Scientist: The target is a Pseudomonadota response regulator containing a CheY-like receiver domain and an AraC-type DNA-binding domain. The sequence used is: MASPLLLIVDDSKMARMMIAHIVRDLRPDWRLAEAANGAEALTMLEQEPPSLVSMDINMPGMSGLEVAGRIRLHYPEIRIVLCTANIQDAVRKTAEKAGVKFVAKPITPASVARMVALFEE

The starting antibody Fv, with heavy chain (HC) and light chain (LC) each numbered sequentially, is: VH: QVQLVQSGAEVKKPGSSVKVSCKASGGSFSRSLVSWVRQAPGQGLEYLGYIIPKTGTARYNQKFKGRVTITADKSTSTAYMELSSLRSEDTAVYYCAREGLFEIGGDSEQYWGQGTMVTVSS VL: DVVMTQSPLSLPVTLGQPASISCRSSQSLTDDFGILTLYWFQQRPGQSPRRLIYKVSDRDSGVPDRFSGSGSGTDFTLKISRVEAEDVGVYYCMQVEPGSTTFGQGTKLEIK

A model of the two together, with the target as the first chain:
């Protein structure tokens, strides 16, 4: 089987580095790519669609929720996990009905392990 | 510049199939979305479906369930639409259209083929 | 399926005057992600269609700024601030939802 490609989308370089480091430890066979914002992430999807996306919800410009919606419109098979410090139940339920999952910030080994488990469900 | 050139007009009998081609030149075919739309004489536009050539993912209007197949050949930058079990009401001009997969940045661009007349004569 | 209903179906307009075309959907187009996938197309006589507006209000490249789109929920509008002779044709709205993409029935714009 081909190794999954995980695209890590977050405007914080530190957050991307932390996620990448922990994911490499947990799933050394996964390929990783990074994007600093929603526009960059969508450009990368045009070139090579990942199978997995980790995405911060609060980013300048396009929010992670908007980016997730755009991806889902044409790539419903891509698994998306949004990282958020706080999310209202109504928004969470709506996004989960559309197949998008959430992980709480801060980024920790436990939260990244949760993220990896969600990608594999 | 991006151009879409479609195959020529066809006359078909009911119950047969037709396959229309749409060859793209210019731009990146593999980073696009190709749609198929038809228009019966004197009528409005009707969406058939689309394909994402990079992945081969195709989606179809449920009205044509089981009768339409959309494919793409990246090596020739050509998309195809095949409609089976033809009926007289399938008589229409069939168009392909191409656009970027996402509307990113400033300008958005969409291009249309010239249309292919398919006549289903009983 | 989402039904798109345009009005009017025939729109005679005096040159230089504004025109307004309405498009109503059978269900809300604002999805839970806040994404609006409503488009407007123009088809001049004898030509292929041309996209004018994407995402409710964003003009496609090369589309004159006299064309504007607006709306939300179930009600959407295409406006032409000053109609020119080249604007003659049929205008269609279109919505995009996963698994369902539908056009309105069209509005024929004519110079009276």
């Amino acid at each position: 089987m081909a190794s999954p490609l995980l695209l890590i989308v977050d405007d914080s370089k530190m957050a991307r580095m932390m996620i990448a480091h922990i994911v490499r430890d947990l799933r050394p066979d996964w390929r990783l790519a990074e994007a600093a914002n929603g526009a960059e992430a969508l450009t990368m999807l045009e070139q090579e669609p990942p199978s997995l996306v980790s995405m911060d919800i609060n980013m300048p410009g396009m929010s992670g929720l908007e980016v997730a919606g755009r991806i889902r419109l044409h790539y419903p098979e891509i698994r998306i996990v949004l990282c958020t410090a706080n999310i209202q139940d109504a928004v969470r339920k709506t996004a989960e009905k559309a197949g998008v999952k959430f992980v709480a910030k801060p980024i920790t080994p436990a939260s990244v392990a949760r993220m990896v488990a969600l990608f594999e469900e | 510049q991006v151009q879409l050139v479609q195959s020529g007009a066809e006359v078909k009998k009911p119950g047969s199939s037709v396959k229309v081609s749409c060859k793209a030149s210019g731009g990146s075919f593999s980073r696009s979305l190709v749609s198929w739309v038809r228009q019966a004489p004197g009528q409005g536009l009707e969406y058939l479906g689309y394909i994402i050539p990079k992945t081969g993912t195709a989606r179809y209007n449920q009205k044509f369930k089981g009768r339409v197949t959309i494919t793409a050949d990246k090596s020739t930058s050509t998309a195809y639409m095949e409609l089976s079990s033809l009926r007289s009401e399938d008589t229409a001009v069939y168009y392909c259209a191409r656009e970027g997969l996402f509307e990113i940045g400033g300008d958005s661009e969409q291009y249309w083929g010239q249309g292919t007349m398919v006549t289903v004569s009983s | 399926d989402v039904v798109m209903t345009q009005s009017p179906l025939s729109l005679p307009v005096t040159l230089g005057q504004p025109a307004s075309i309405s498009c109503r959907s059978s269900q809300s187009l604002t999805d839970d992600f806040g994404i609006l996938t409503l488009y407007w197309f123009q088809q001049r006589p004898g030509q292929s269609p041309r996209r004018l507006i994407y995402k409710v209000s964003d003009r496609d490249s090369g589309v004159p700024d006299r064309f504007s789109g607006s709306g939300s929920g179930t009600d959407f509008t295409l406006k032409i601030s000053r109609v020119e002779a080249e604007d003659v044709g049929v205008y269609y709205c279109m919505q995009v939802e996963p698994g369902s993409t539908t056009f309105g029935q069209g509005t024929k714009l004519e110079i009276k």

Colleague: All structures and outcomes here come from computation, not from laboratory measurement.

Scientist: What happens with HC L33T in CDR-H1 together with HC K54L in CDR-H2?

Colleague: Predicted affinity falls, so the start remains the running best. HC L33 grazes target H74, while HC K54 hydrogen-bonds to the backbone of target Q47 and rests against P49. The mutant cannot be placed reliably, and neither replacement can be blamed alone.

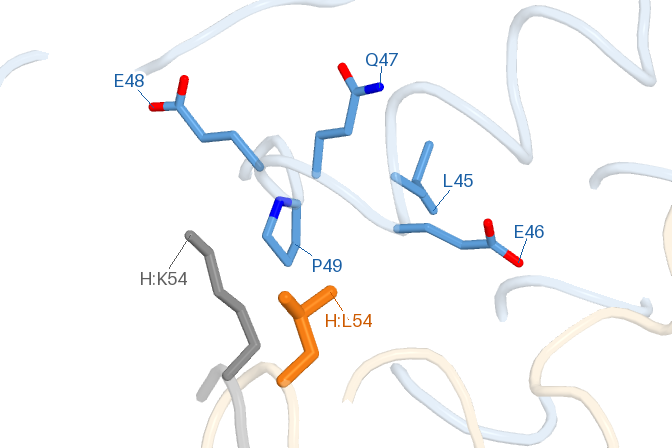
HC K54L is shown near target Q47 and P49, with the old side chain gray, the new one orange and target residues blue. Only one of the repeated predictions is pictured each time, with dashes for its possible hydrogen bonds; a bond that most other predictions lack is treated as absent in the text.

Scientist: And HC K54L paired with LC I35N in CDR-L1?

Colleague: Predicted binding is improved, and both replacements enter the running best. HC L54 loses the lysine's hydrogen bond and only brushes target L45 through P49. LC N35 exchanges isoleucine's packing on target E66 and G69 for a hydrogen bond to the E66 backbone. That bond plausibly helps, although this mutant does not isolate it.

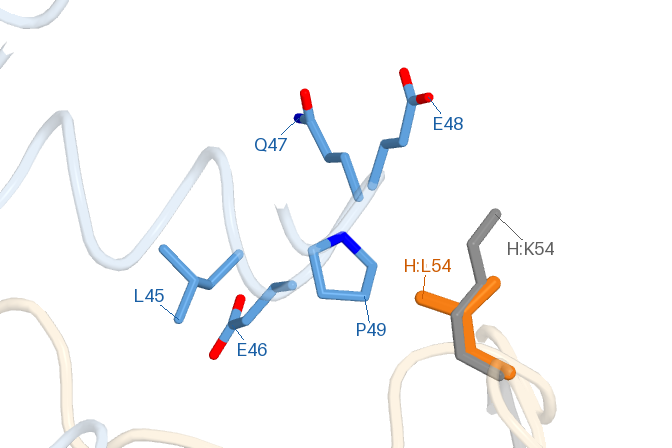
HC K54L is shown beside target L45 through P49.

Scientist: What about HC L54F?

Colleague: The modelled interaction gets weaker, so leucine stays. It sits lightly against target L45 through P49, where a helix runs into a loop. A rigid ring may fit that corner poorly, but the mutant has no dependable pose to show it.

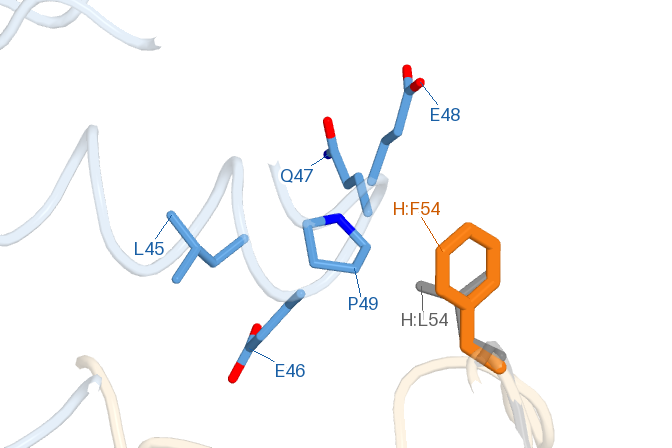
HC L54F is shown with target L45 through P49.

Scientist: How do HC R59I in CDR-H2 and HC F102Y in CDR-H3 fare together?

Colleague: Predicted affinity falls sharply, and neither is kept. HC R59 forms a salt bridge with target E77 and leans on P76. HC F102 nestles among target L42, L45, E46 and Y75, its backbone hydrogen-bonding to E46. The new contacts are uncertain. Losing the charge could hurt, as could pushing a hydroxyl into largely nonpolar surroundings.

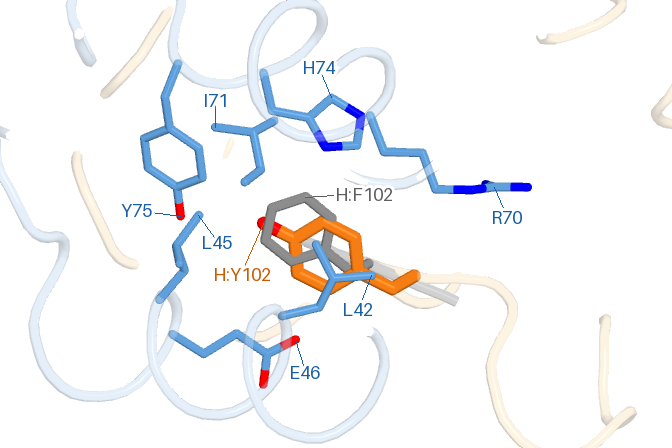
HC F102Y is shown among target L42, L45, E46 and Y75.

Scientist: What does LC N35G do?

Colleague: It is far inferior by the score, so asparagine remains. LC N35 hydrogen-bonds to the backbone of target E66, whereas the mutant finds no convincing placement. Glycine has no side chain to offer such a bond and may also loosen the loop.

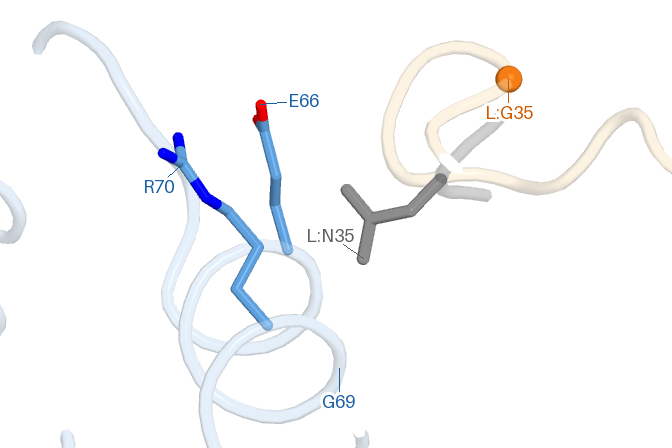
LC N35G is overlaid on the running best's pose, near target E66, G69 and R70.

Scientist: And HC I52Y, in CDR-H2?

Colleague: Predicted binding is greatly reduced, and isoleucine is retained. HC I52 lies against target Y75. Tyrosine may be too bulky for that space, though without a trustworthy pose this is only an inference.

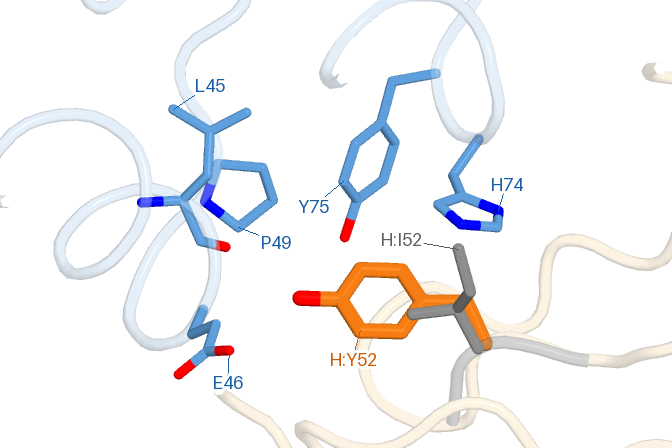
HC I52Y is overlaid on the running best's pose, near target P49, H74 and Y75.

Scientist: What comes of HC R31K, in CDR-H1?

Colleague: Predicted binding is essentially unchanged, and the running best keeps arginine. HC R31 rests on target Q47, while lysine skims E46 and Q47. The lighter contact costs little, suggesting that this packing contributes little.

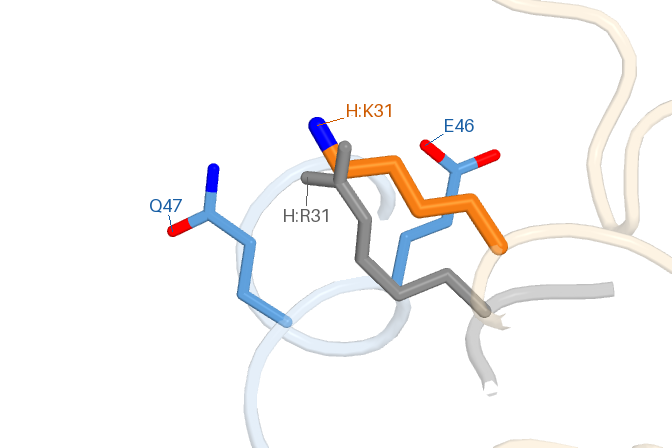
HC R31K is shown beside target E46 and Q47.

Scientist: How about HC G100R, in CDR-H3?

Colleague: Predicted affinity rises, making this the running best. Glycine has no steady contact, but arginine lies against target E46 and forms a salt bridge with it. Elsewhere, HC Y50 gains packing on target H74, and HC I104 loses its contact with target T43. Pairing a positive side chain with that helix's glutamate is the likely benefit.

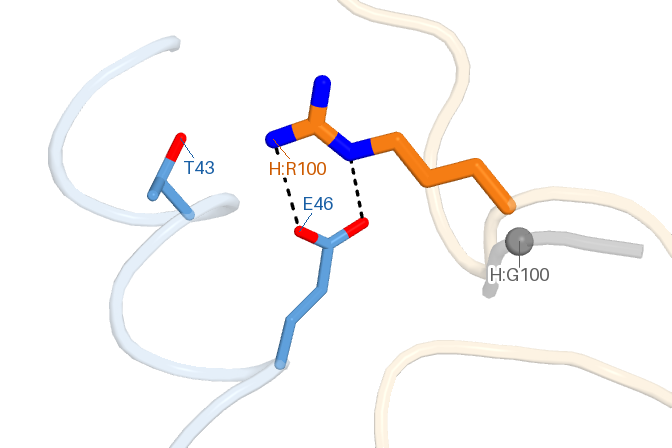
HC G100R is shown with target T43 and E46.

Scientist: What if HC R31E is combined with LC F33Y in CDR-L1?

Colleague: The modelled interaction gets much weaker, and both are dropped. In the running best, HC R31 now forms a salt bridge with target E46, and LC F33 covers target L65, A68, G69, A95, A98 and V100. The mutant's arrangement is unresolved. Glutamate might repel target E46, and tyrosine's hydroxyl might suit the nonpolar patch badly, but the effects cannot be separated.

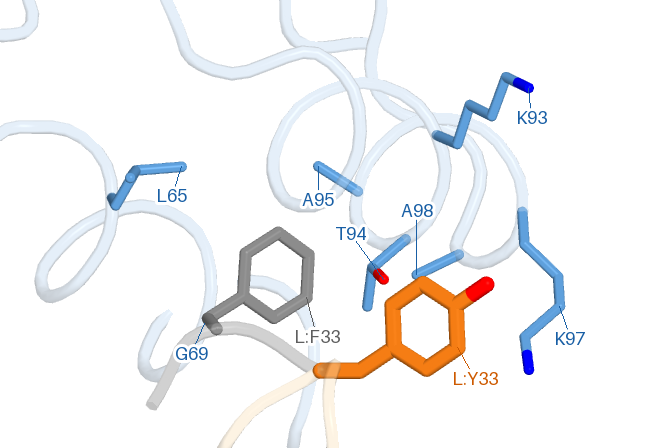
LC F33Y is overlaid on the running best's pose, near target L65, G69, A95 and A98.

Scientist: And HC R100K with HC L101F, both in CDR-H3?

Colleague: Predicted affinity falls steeply, so the running best stands. HC R100 pairs with target E46, and HC L101 fits against target E46, H74 and Y75. No reliable pose emerges for the mutant. Lysine keeps the charge but changes the reach and bonding geometry, while phenylalanine adds bulk. Either could disturb the fit.

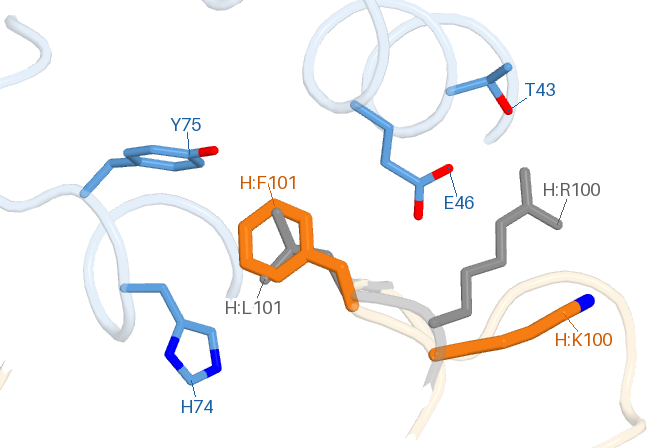
HC R100K and HC L101F are shown with target T43, E46, H74 and Y75.

Scientist: What is the result of LC T37F, in CDR-L1?

Colleague: It is superior by the score and joins the running best. Threonine makes no lasting contact, whereas phenylalanine lies across target G69, R70 and L73. Glycine leaves room on a helix surface, which probably suits the ring. LC D32 also gains a salt bridge with target R72 and contact with K97, and LC F33 reaches target L82. These gains apparently outweigh the loss of HC Y50's hydrogen bond and packing with target H74, and of HC T55's contact with target Y75.

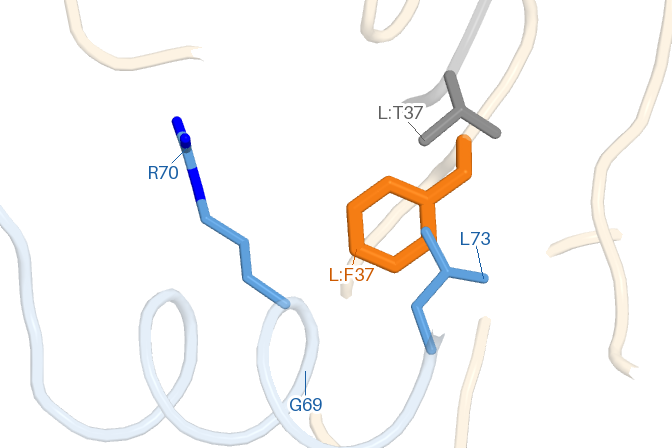
LC T37F is shown with target G69, R70 and L73.

Scientist: What about HC R31T?

Colleague: Predicted affinity holds about level, and arginine stays. Both side chains rest against target E46, so a long, positive residue seems unnecessary here.

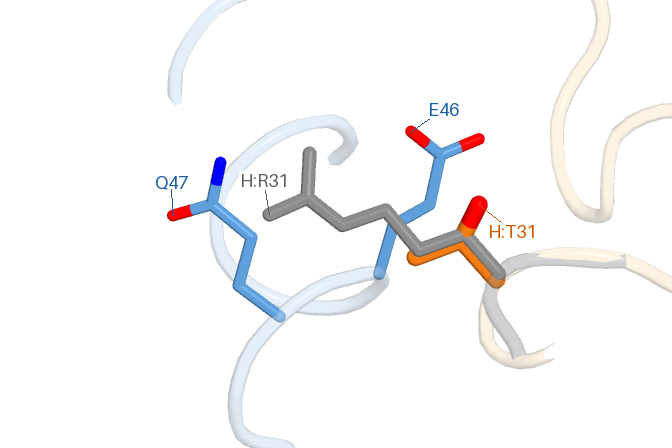
HC R31T is shown beside target E46 and Q47.

Scientist: And LC P98V, in CDR-L3?

Colleague: The modelled interaction is about as strong as before, so proline remains. It grazes target R72 and L73, while valine settles against P76. One modest contact appears to substitute for another.

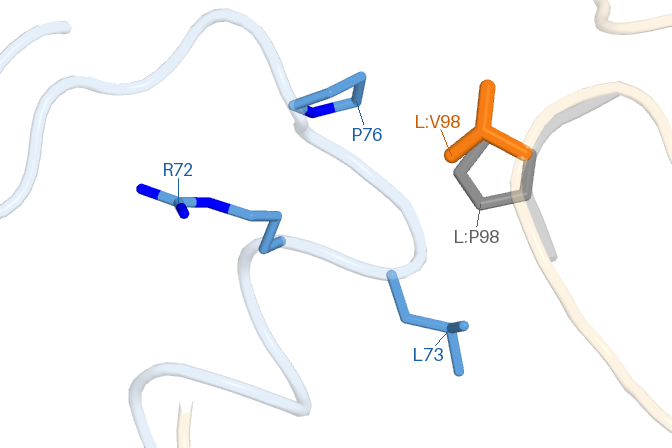
LC P98V is shown with target R72, L73 and P76.

Scientist: How does LC N35S fare with LC F37M?

Colleague: Predicted binding is greatly reduced, and neither is adopted. LC N35 by now hydrogen-bonds to the backbone of target L65, while the shorter serine merely brushes E66. Methionine keeps the ring's contact with target L73 but loses G69 and R70. HC Y50 regains its hydrogen bond and packing with target H74, yet LC D32 loses its salt bridge to target R72, and LC F33 loses target L82. The light-chain loop seems to loosen its hold, though each replacement's share is unknown.

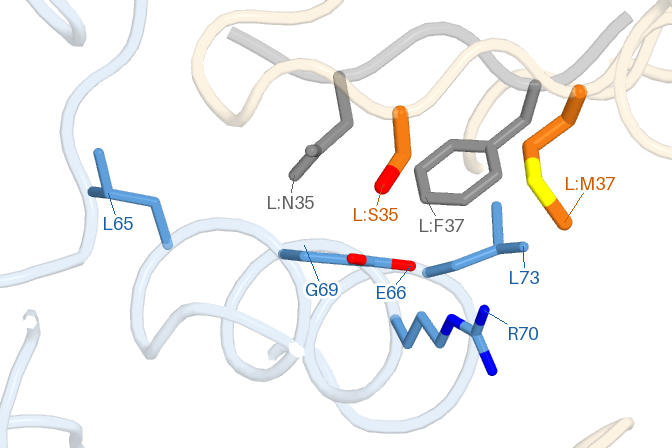
LC N35S and LC F37M are shown with target L65, E66, G69, R70 and L73.

Scientist: Which design is best overall?

Colleague: The one carrying HC K54L, HC G100R, LC I35N and LC T37F. Its predicted binding is far better than the start's, and its interface is modelled with confidence. Its sequence is: VH: QVQLVQSGAEVKKPGSSVKVSCKASGGSFSRSLVSWVRQAPGQGLEYLGYIIPLTGTARYNQKFKGRVTITADKSTSTAYMELSSLRSEDTAVYYCARERLFEIGGDSEQYWGQGTMVTVSS VL: DVVMTQSPLSLPVTLGQPASISCRSSQSLTDDFGNLFLYWFQQRPGQSPRRLIYKVSDRDSGVPDRFSGSGSGTDFTLKISRVEAEDVGVYYCMQVEPGSTTFGQGTKLEIK

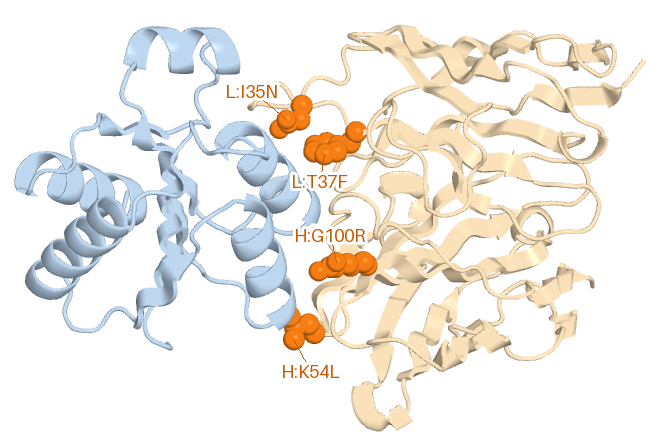
The whole final complex is shown with the target pale blue, the binder pale orange and side chains that differ from the start as orange spheres.

Scientist: So what does this target want from a binder?

Colleague: On the heavy chain, the predictions favor arginine at HC 100 to pair with target E46, beside nonpolar HC L101 and F102, which together cover target L42, L45, H74 and Y75. They also favor aliphatic side chains at HC 52 and 54, and the best design keeps HC R59 opposite target E77.

On the light chain, they favor an aromatic ring at LC 37 over target G69, R70 and L73, and asparagine at LC 35 to bond with the target backbone. LC F33 fills the nonpolar patch around target L65, and acidic LC D32 meets target R72 and K97.

HC 31 tolerates lysine or threonine, and LC 98 tolerates valine, without predicted gain. The predictions argue against tyrosine at HC 52, phenylalanine at HC 54 and glycine at LC 35. With less certainty, because these replacements come only in pairs, they also discourage adding hydroxyls to HC F102 or LC F33, placing an acid at HC 31, removing the charge of HC R59, or exchanging HC L33, HC R100, HC L101 or LC F37 for the alternatives tried.